# A nanobody against a DUF2262 domain protein

The target is a DUF2262 domain-containing protein from an Armatimonadota bacterium: MRETRITDPVIGELKWEGDRWTGELRLSPRRKTEINISVPDDSEEVPDAARERFAWIMANEKRLRLAVAERMRGDVWSDDPEDTSLSAEQFAERIVAENIDLLAEPKSSEEGAIDFSMWYDDDMLFGGHVLISDFTKDGELLKVEVHG

The starting binder is a nanobody: DVQLVESGGGLVQAGGSLRVSCAASGRTFDDLAIGWFRQAPGKEREFVAAIVIRKVIMYYADSVKGRFTISRDSAKNTVYLQMNSLKPEDTAVYYCAAVEASLLRNPTLPESYLYWGQGTQVTVSS

Folding the sequences together gives this model.
Amino acid sequence: MRETRITDPVIGELKWEGDRWTGELRLSPRRKTEINISVPDDSEEVPDAARERFAWIMANEKRLRLAVAERMRGDVWSDDPEDTSLSAEQFAERIVAENIDLLAEPKSSEEGAIDFSMWYDDDMLFGGHVLISDFTKDGELLKVEVHG
Amino acid sequence: DVQLVESGGGLVQAGGSLRVSCAASGRTFDDLAIGWFRQAPGKEREFVAAIVIRKVIMYYADSVKGRFTISRDSAKNTVYLQMNSLKPEDTAVYYCAAVEASLLRNPTLPESYLYWGQGTQVTVSS
């Protein structure tokens, strides 16, 4: 019988969904953050690369969030000066990570190789949408998609 | 002034795919925000998708997420809208619109854009 739940020594509590590992963590007191870990073809093991990437993201989360904030803060959907004049740090305090996608292999795109994505709740700055932010393995922000 | 020329419209069966293009001229392409809107007969223009070219920020309407992809090719001064899994309700004239990116506020509003193309017809048959 396959074990569907494990405690990973680096990432913590994970559940096998048949094609990927999922978990929950808390990066903010305001909400839980989901994590989705893709595995290489025909593998059911948590990749060592995923553990390394997770640890790197945890050590750099504020920097990643600030990069998204700097990219997006001039583009809020509002005429209110309070929303349009946010510093990168103020903007970063408004958005909350709701999901982290760790890819098994980098995904090619026109902007570069996407290694992982951070999904942020937008705190209504863009009408209540999700900011899907794609990063290189070194944490370079490649693009942001606003879905709604 | 910015001139916008749409192309690539046509007739396609439901479930099919089509790519429409918007060629821009008259200003530095990378300094633009370009949006796609559509208008069916008797209806208001409806936001579809937009891109802020230099920053690489994309916006999508709920009705098209997962099916449509906006992209750009700066070498050709062209924005594309790839439309997959097309439905009869996607039938409309598709317009591209542009504004200087620094002036864009809410990309979903037609009044945010200063320049408009003539449109290209997309017809999805059942």

Residues are numbered sequentially along each chain, not by an antibody numbering scheme. All structures and outcomes here are computed, and none has been checked by experiment.

The site centres on the target's strand from Leu142 to His147. The nanobody's CDR2 lies alongside it, with binder Val56, Met58 and Tyr60 making backbone hydrogen bonds as in a shared β-sheet. Nearby, CDR2 meets the target's helical Arg71 and Met72 and a loop carrying Asp75 and Trp77. CDR3 also leans on that tryptophan, while the binder's framework Arg72 forms a salt bridge with target Glu111.

## Where CDR2 and CDR3 meet the target

Trial 1 combines K55G, R105L and N106Q. Binder Lys55 forms a salt bridge with target Asp75, lies against target Arg71 and hydrogen-bonds to it through its backbone. In CDR3, Arg105 grazes target Val76, Trp77 and Ser78, and Asn106 rests on Trp77. Predicted affinity decreases sharply, and the nanobody can no longer be placed reliably. Glycine gives up the salt bridge and loosens the backbone, a plausible cause, though the three changes cannot be separated.

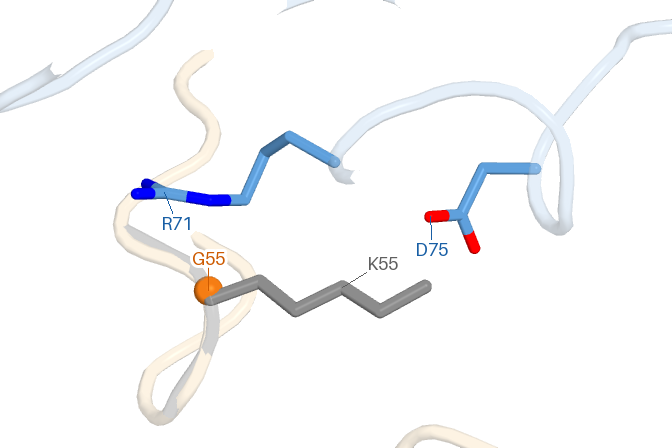
K55G is shown with target Arg71 and Asp75; in close-ups the old side chain is gray, the new one orange and the target's residues blue. Each close-up shows one of several predicted models, with close polar atoms joined by dashes; the text counts only contacts that most of the models share.

Trial 2 makes A33L, M58P and R105K. Binder Ala33 has no lasting contact, and Arg105 only skims the target. Met58 touches target Lys143 and Glu145 and pairs its backbone with Val144 and Val146. The modelled interaction gets much weaker, with no dependable binding orientation. Proline is the main suspect because it lacks the amide hydrogen needed for strand pairing, but the other changes may contribute.

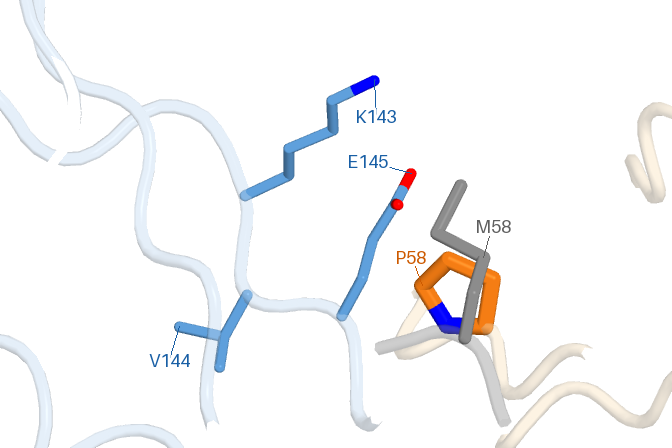
M58P is shown beside target Lys143, Val144 and Glu145.

Trial 3 brings V56T, Y59S and R105L. Binder Val56 touches target Glu111 and Lys143 and bonds to the backbone of Val144. Tyr59 lies against target Trp77 and Val146, and Arg105 brushes the Trp77 loop. Predicted affinity stays about level, so the starting sequence remains the working design. Thr56, shaped much like valine, keeps the same contacts, Ser59 retains only Trp77, and Leu105 still grazes the loop. Since R105L is tolerated here, it is an unlikely sole cause of the result in trial 1.

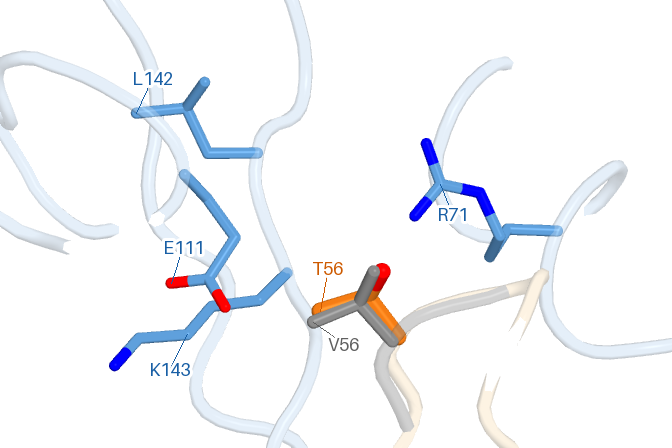
V56T is shown among target Arg71, Glu111, Leu142 and Lys143.

Trial 4 joins K55L, N106Q and P107I. Binder Lys55 contacts target Arg71 and Asp75, while Asn106 and Pro107 both sit on target Trp77. A large decrease in predicted affinity follows, and the complex has no well-defined arrangement. Leucine cannot make the salt bridge, and removing proline may relax CDR3. N106Q, shared with trial 1, could also be responsible.

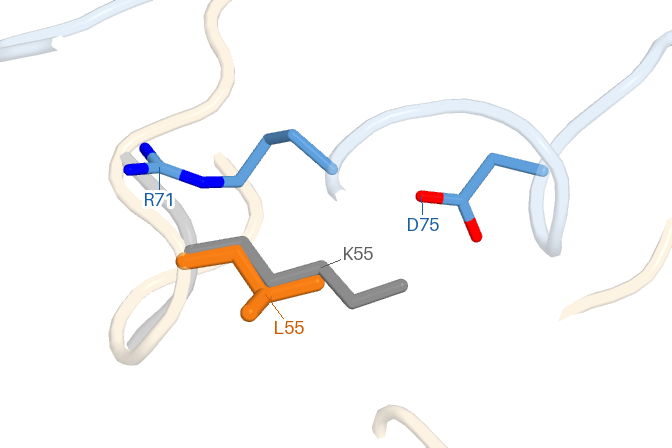
K55L is shown with target Arg71 and Asp75.

## Side chains along CDR2

Trial 5 makes V56W alone, replacing the valine that sits against target Glu111 and Lys143. The modelled interaction gets weaker. Trp56 keeps those neighbours and the backbone bond to target Val144, so the contacts do not explain the loss. A large ring may fit less comfortably here than a compact, β-branched side chain, which naturally favors strands.

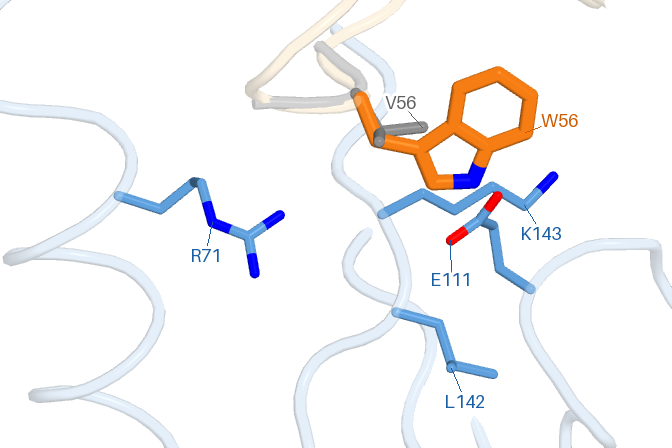
V56W is shown among target Arg71, Glu111, Leu142 and Lys143.

In trial 6, Y59I replaces the ring lying against target Trp77 and Val146. Predicted affinity is essentially unchanged, and the change is not kept. Isoleucine reaches both residues. Together with the serine in trial 3, this suggests that binder position 59 does not need an aromatic ring.

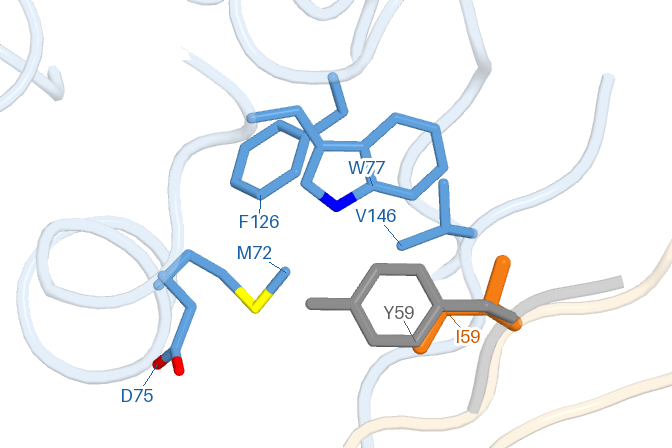
Y59I is shown with target Met72, Asp75, Trp77, Phe126 and Val146.

Trial 7 tests I57P, at a binder residue that nestles against target Arg71 and Met72. Predicted affinity decreases steeply, leaving the nanobody's placement uncertain. Position 57 lies between residues that pair with the target's strand, so proline probably distorts that stretch as well as shrinking the hydrophobic contact.

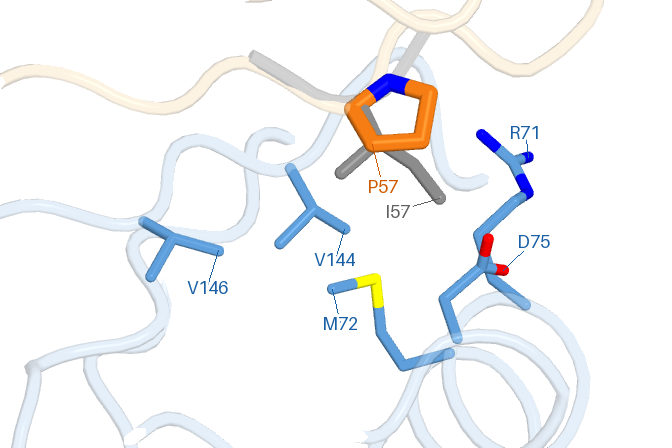
I57P, overlaid on the earlier design's pose, is shown with target Arg71, Met72, Asp75, Val144 and Val146.

Trial 8 is K55R, changing the lysine that engages target Arg71 and Asp75. The modelled interaction holds steady, and the working design keeps lysine. Arg55 preserves the contacts, including the salt bridge, and adds a hydrogen bond to the backbone of target Arg71. Either long, positive side chain seems to serve.

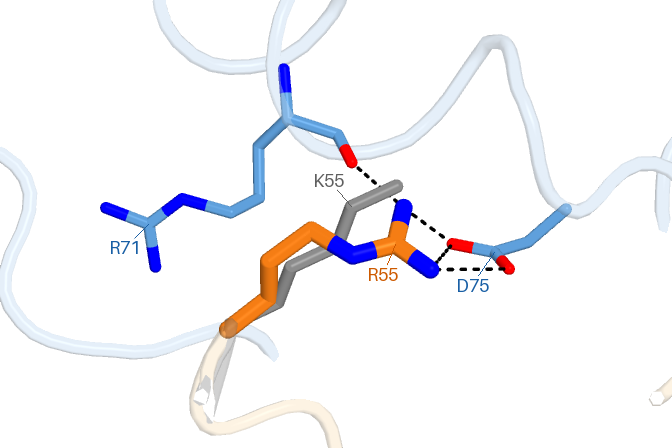
K55R is shown with target Arg71 and Asp75.

Trial 9 combines V56F, Y59R and P107T. Binder Val56 adjoins target Glu111 and Lys143, Tyr59 covers target Trp77 and Val146, and Pro107 touches Trp77. Together these changes decrease predicted affinity. All three positions keep their partners, and Arg59 adds a hydrogen bond to target His129. Despite some gains elsewhere, binder Tyr60 loses its backbone bond to target Val146, and binder Met58 and Asp62 lose contact with target Glu145 and Gly148, respectively. The ring at 56 echoes trial 5, although its role is not isolated.

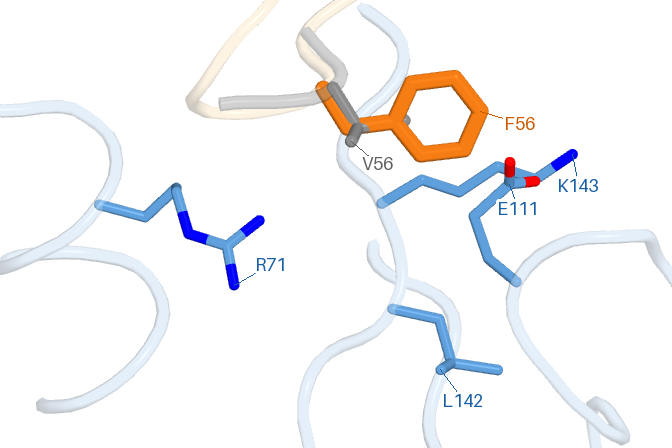
V56F is shown among target Arg71, Glu111, Leu142 and Lys143.

Trial 10 makes I57L, reshaping the side chain that meets target Arg71 and Met72. Here the modelled interaction gets weaker. Leu57 keeps Met72 but trades Arg71 for target Asp75 and Val144, while binder Arg105 gains a hydrogen bond to the backbone of target Ser78. Leucine and isoleucine are the same size, so the position of the branch probably matters, for fit or for holding the strand's shape.

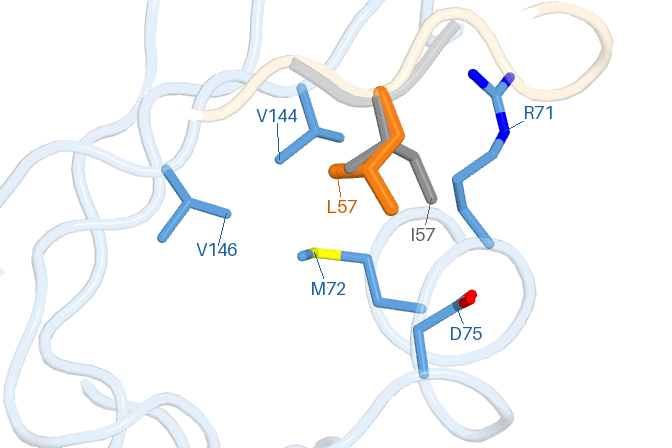
I57L is shown with target Arg71, Met72, Asp75, Val144 and Val146.

With K55W, trial 11 replaces the lysine that lies along target Arg71 and pairs with Asp75. Predicted affinity decreases greatly, and no trustworthy complex emerges. This single change shows that position 55 matters in itself. The glycine, leucine and tryptophan variants all fare badly while arginine is tolerated, which points to a need for positive charge near Asp75.

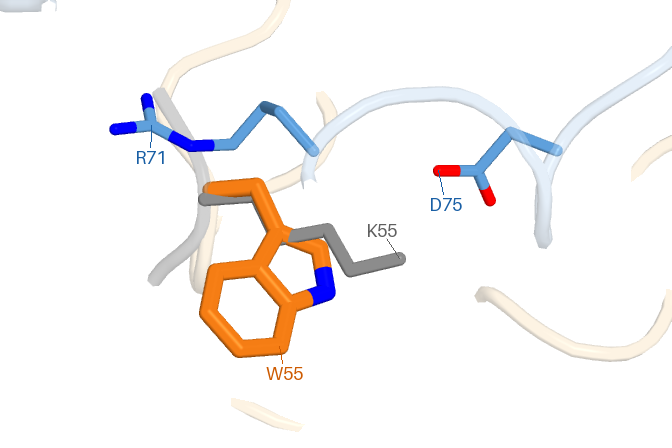
K55W is shown with target Arg71 and Asp75.

Trial 12 makes Y59K, again replacing the tyrosine against target Trp77 and Val146. Predicted affinity increases, and this becomes the working design. Lys59 touches only Trp77, which binder Ile57 now reaches too, and the binder's framework Lys65 gains a salt bridge with target Glu145. Binder Tyr60 loses its backbone bond to Val146, Asp62 leaves target Gly148, and Asn106 leaves Trp77. The gain may come from this resettling, or from a flexible, positive side chain suiting the tryptophan ring.

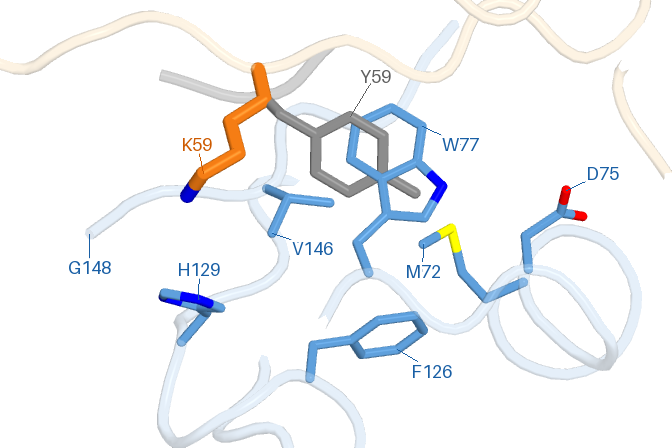
Y59K is shown with target Met72, Asp75, Trp77, Phe126, His129, Val146 and Gly148.

## Around the target's Asp75 and Trp77

Trial 13 applies I57L, K59R and P107I to the new working design. All three original residues touch target Trp77, and Ile57 also meets target Arg71 and Met72. The modelled interaction gets far weaker, and the binding orientation becomes unreliable. I57L was already unfavorable alone, and disturbing several neighbours of the tryptophan at once may compound the damage.

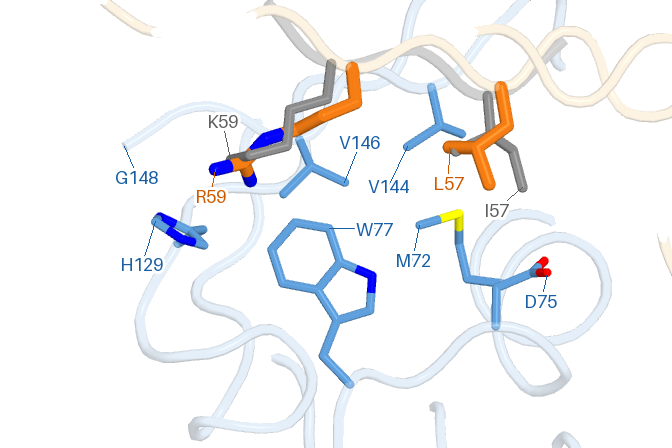
I57L and K59R are shown with target Met72, Asp75, Trp77, His129, Val144, Val146 and Gly148.

Trial 14 introduces A101F, at a CDR3 alanine with no consistent target contact. There is a large decrease in predicted affinity, and the nanobody finds no convincing placement. Lost side-chain contacts cannot explain this. The ring may crowd CDR3 or the neighbouring CDR2, a reminder that residues outside the interface can still shape it.

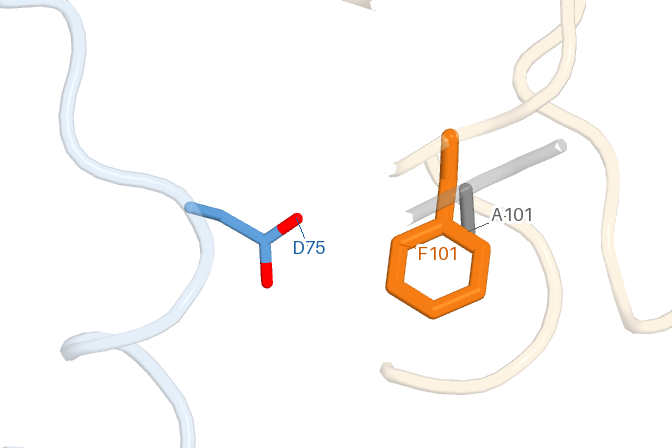
A101F is shown with target Asp75.

Trial 15 combines K59Y, V99I and R105K. Binder Lys59 rests on target Trp77, Val99 makes no regular contact, and Arg105 skims target Val76, Trp77 and Ser78. Predicted affinity hardly moves, so the working design keeps Lys59. The nanobody shifts: Tyr59 regains target Val146, binder Tyr60 pairs with the backbones of Val146 and Gly148, and Lys105 grazes Trp77 and Asp79. The salt bridge from binder Lys65 and the contact between Ile57 and Trp77 disappear. These exchanges may balance, or the other changes may offset the return to tyrosine.

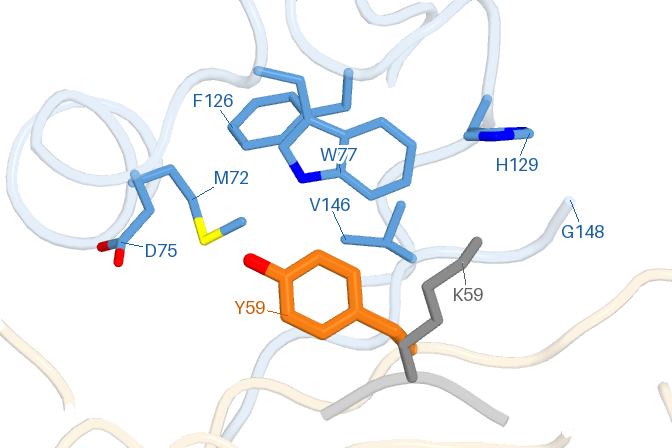
K59Y is shown with target Met72, Asp75, Trp77, Phe126, His129, Val146 and Gly148.

## The paired strands and the CDR3 loop

Trial 16 makes M58L. Binder Met58 lies across target Lys143 and Glu145, with backbone bonds to Val144 and Val146. The modelled interaction gets stronger, and leucine joins the working design. Leu58 keeps the backbone pairing and Glu145 but lets go of Lys143. Binder Lys59 now touches target Val146 and hydrogen-bonds to its backbone, and the backbone of binder Arg105 bonds to target Trp77, although Ile57 loses Arg71 and Trp77. The shorter, less flexible leucine may help the strand settle while preserving the amide hydrogen that proline lacks.

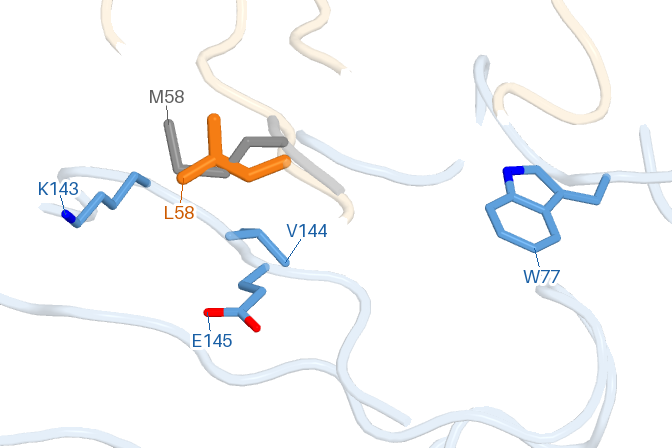
M58L is shown with target Trp77, Lys143, Val144 and Glu145.

Trial 17 applies V56W to this design, where the valine still meets target Glu111, Lys143 and Val144. Once again, predicted affinity decreases. Trp56 keeps the local contacts, but the backbone bond from binder Arg105 to target Trp77 is lost. Getting the same outcome in two backgrounds supports the idea that bulk is unwelcome at 56.

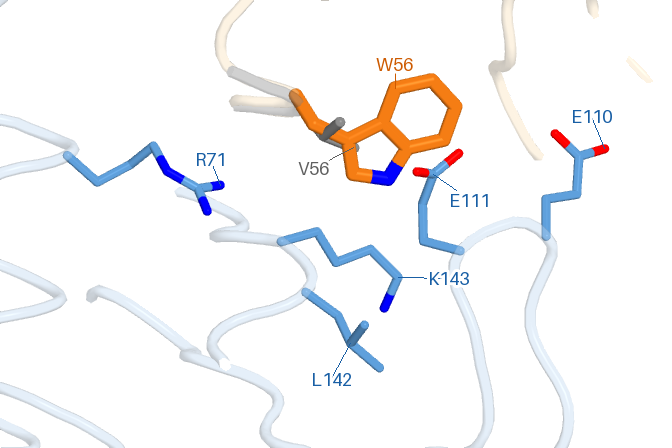
V56W is shown among target Arg71, Glu110, Glu111, Leu142 and Lys143.

Trial 18 combines I34M, R105K and S112N. Binder Ile34 and Ser112 have no persistent target contacts, while Arg105 by now has a salt bridge with target Asp79 as well as its backbone bond to Trp77. Predicted affinity increases, and all three changes are carried forward. Lys105 gives up the salt bridge, keeps the backbone bond and settles against Trp77, while Met34 and Asn112 stay off the target. Closer packing on the tryptophan may help, but so might internal effects of the other two changes.

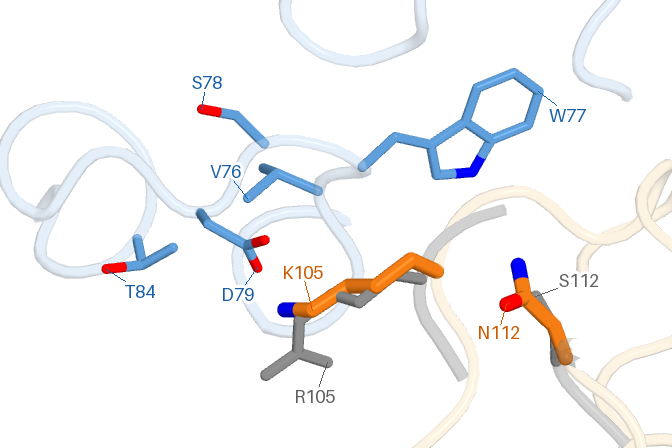
R105K and S112N are shown with target Val76, Trp77, Ser78, Asp79 and Thr84.

## The interface as a whole

The design from trial 18 is the best overall. It carries I34M, M58L, Y59K, R105K and S112N, has a confidently modelled interface, and is predicted to bind much more strongly than the starting nanobody.

Its sequence is: DVQLVESGGGLVQAGGSLRVSCAASGRTFDDLAMGWFRQAPGKEREFVAAIVIRKVILKYADSVKGRFTISRDSAKNTVYLQMNSLKPEDTAVYYCAAVEASLLKNPTLPENYLYWGQGTQVTVSS

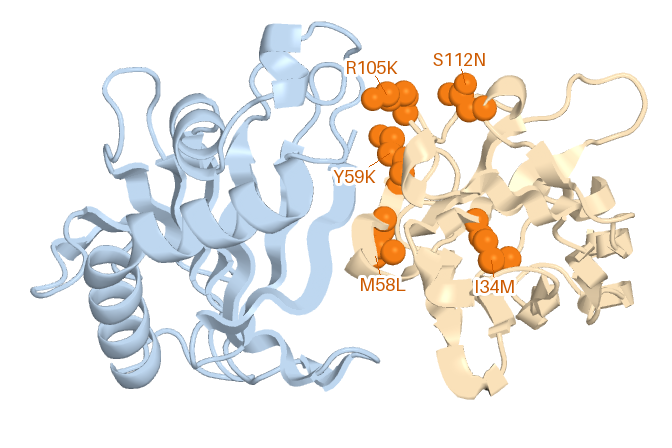
The whole final complex is shown with the target pale blue, the binder pale orange and the side chains that differ from the start as orange spheres.

The predictions favor a binder whose CDR2 pairs with the target's backbone at Val144 and Val146. That strand does best with a long, positive residue at 55 facing target Asp75, a compact β-branched residue at 56, isoleucine at 57 against target Met72, and leucine at 58. Position 59 tolerates several side chains. Lysine is favored there, with some dependence on context, and in the best design it hydrogen-bonds to the backbones of target Val146 and Gly148.

Target Trp77 is the other focus, contacted by binder Lys59, Lys105, Asn106 and Pro107, though the CDR3 preferences are less certain because those positions were only changed in combinations. The binder's framework Lys65 and Arg72 add salt bridges to target Glu145 and Glu111, respectively. The predictions argue against proline in the pairing strand, loss of the positive charge at 55, large rings at 56 or 101, and even the modest swap of isoleucine for leucine at 57.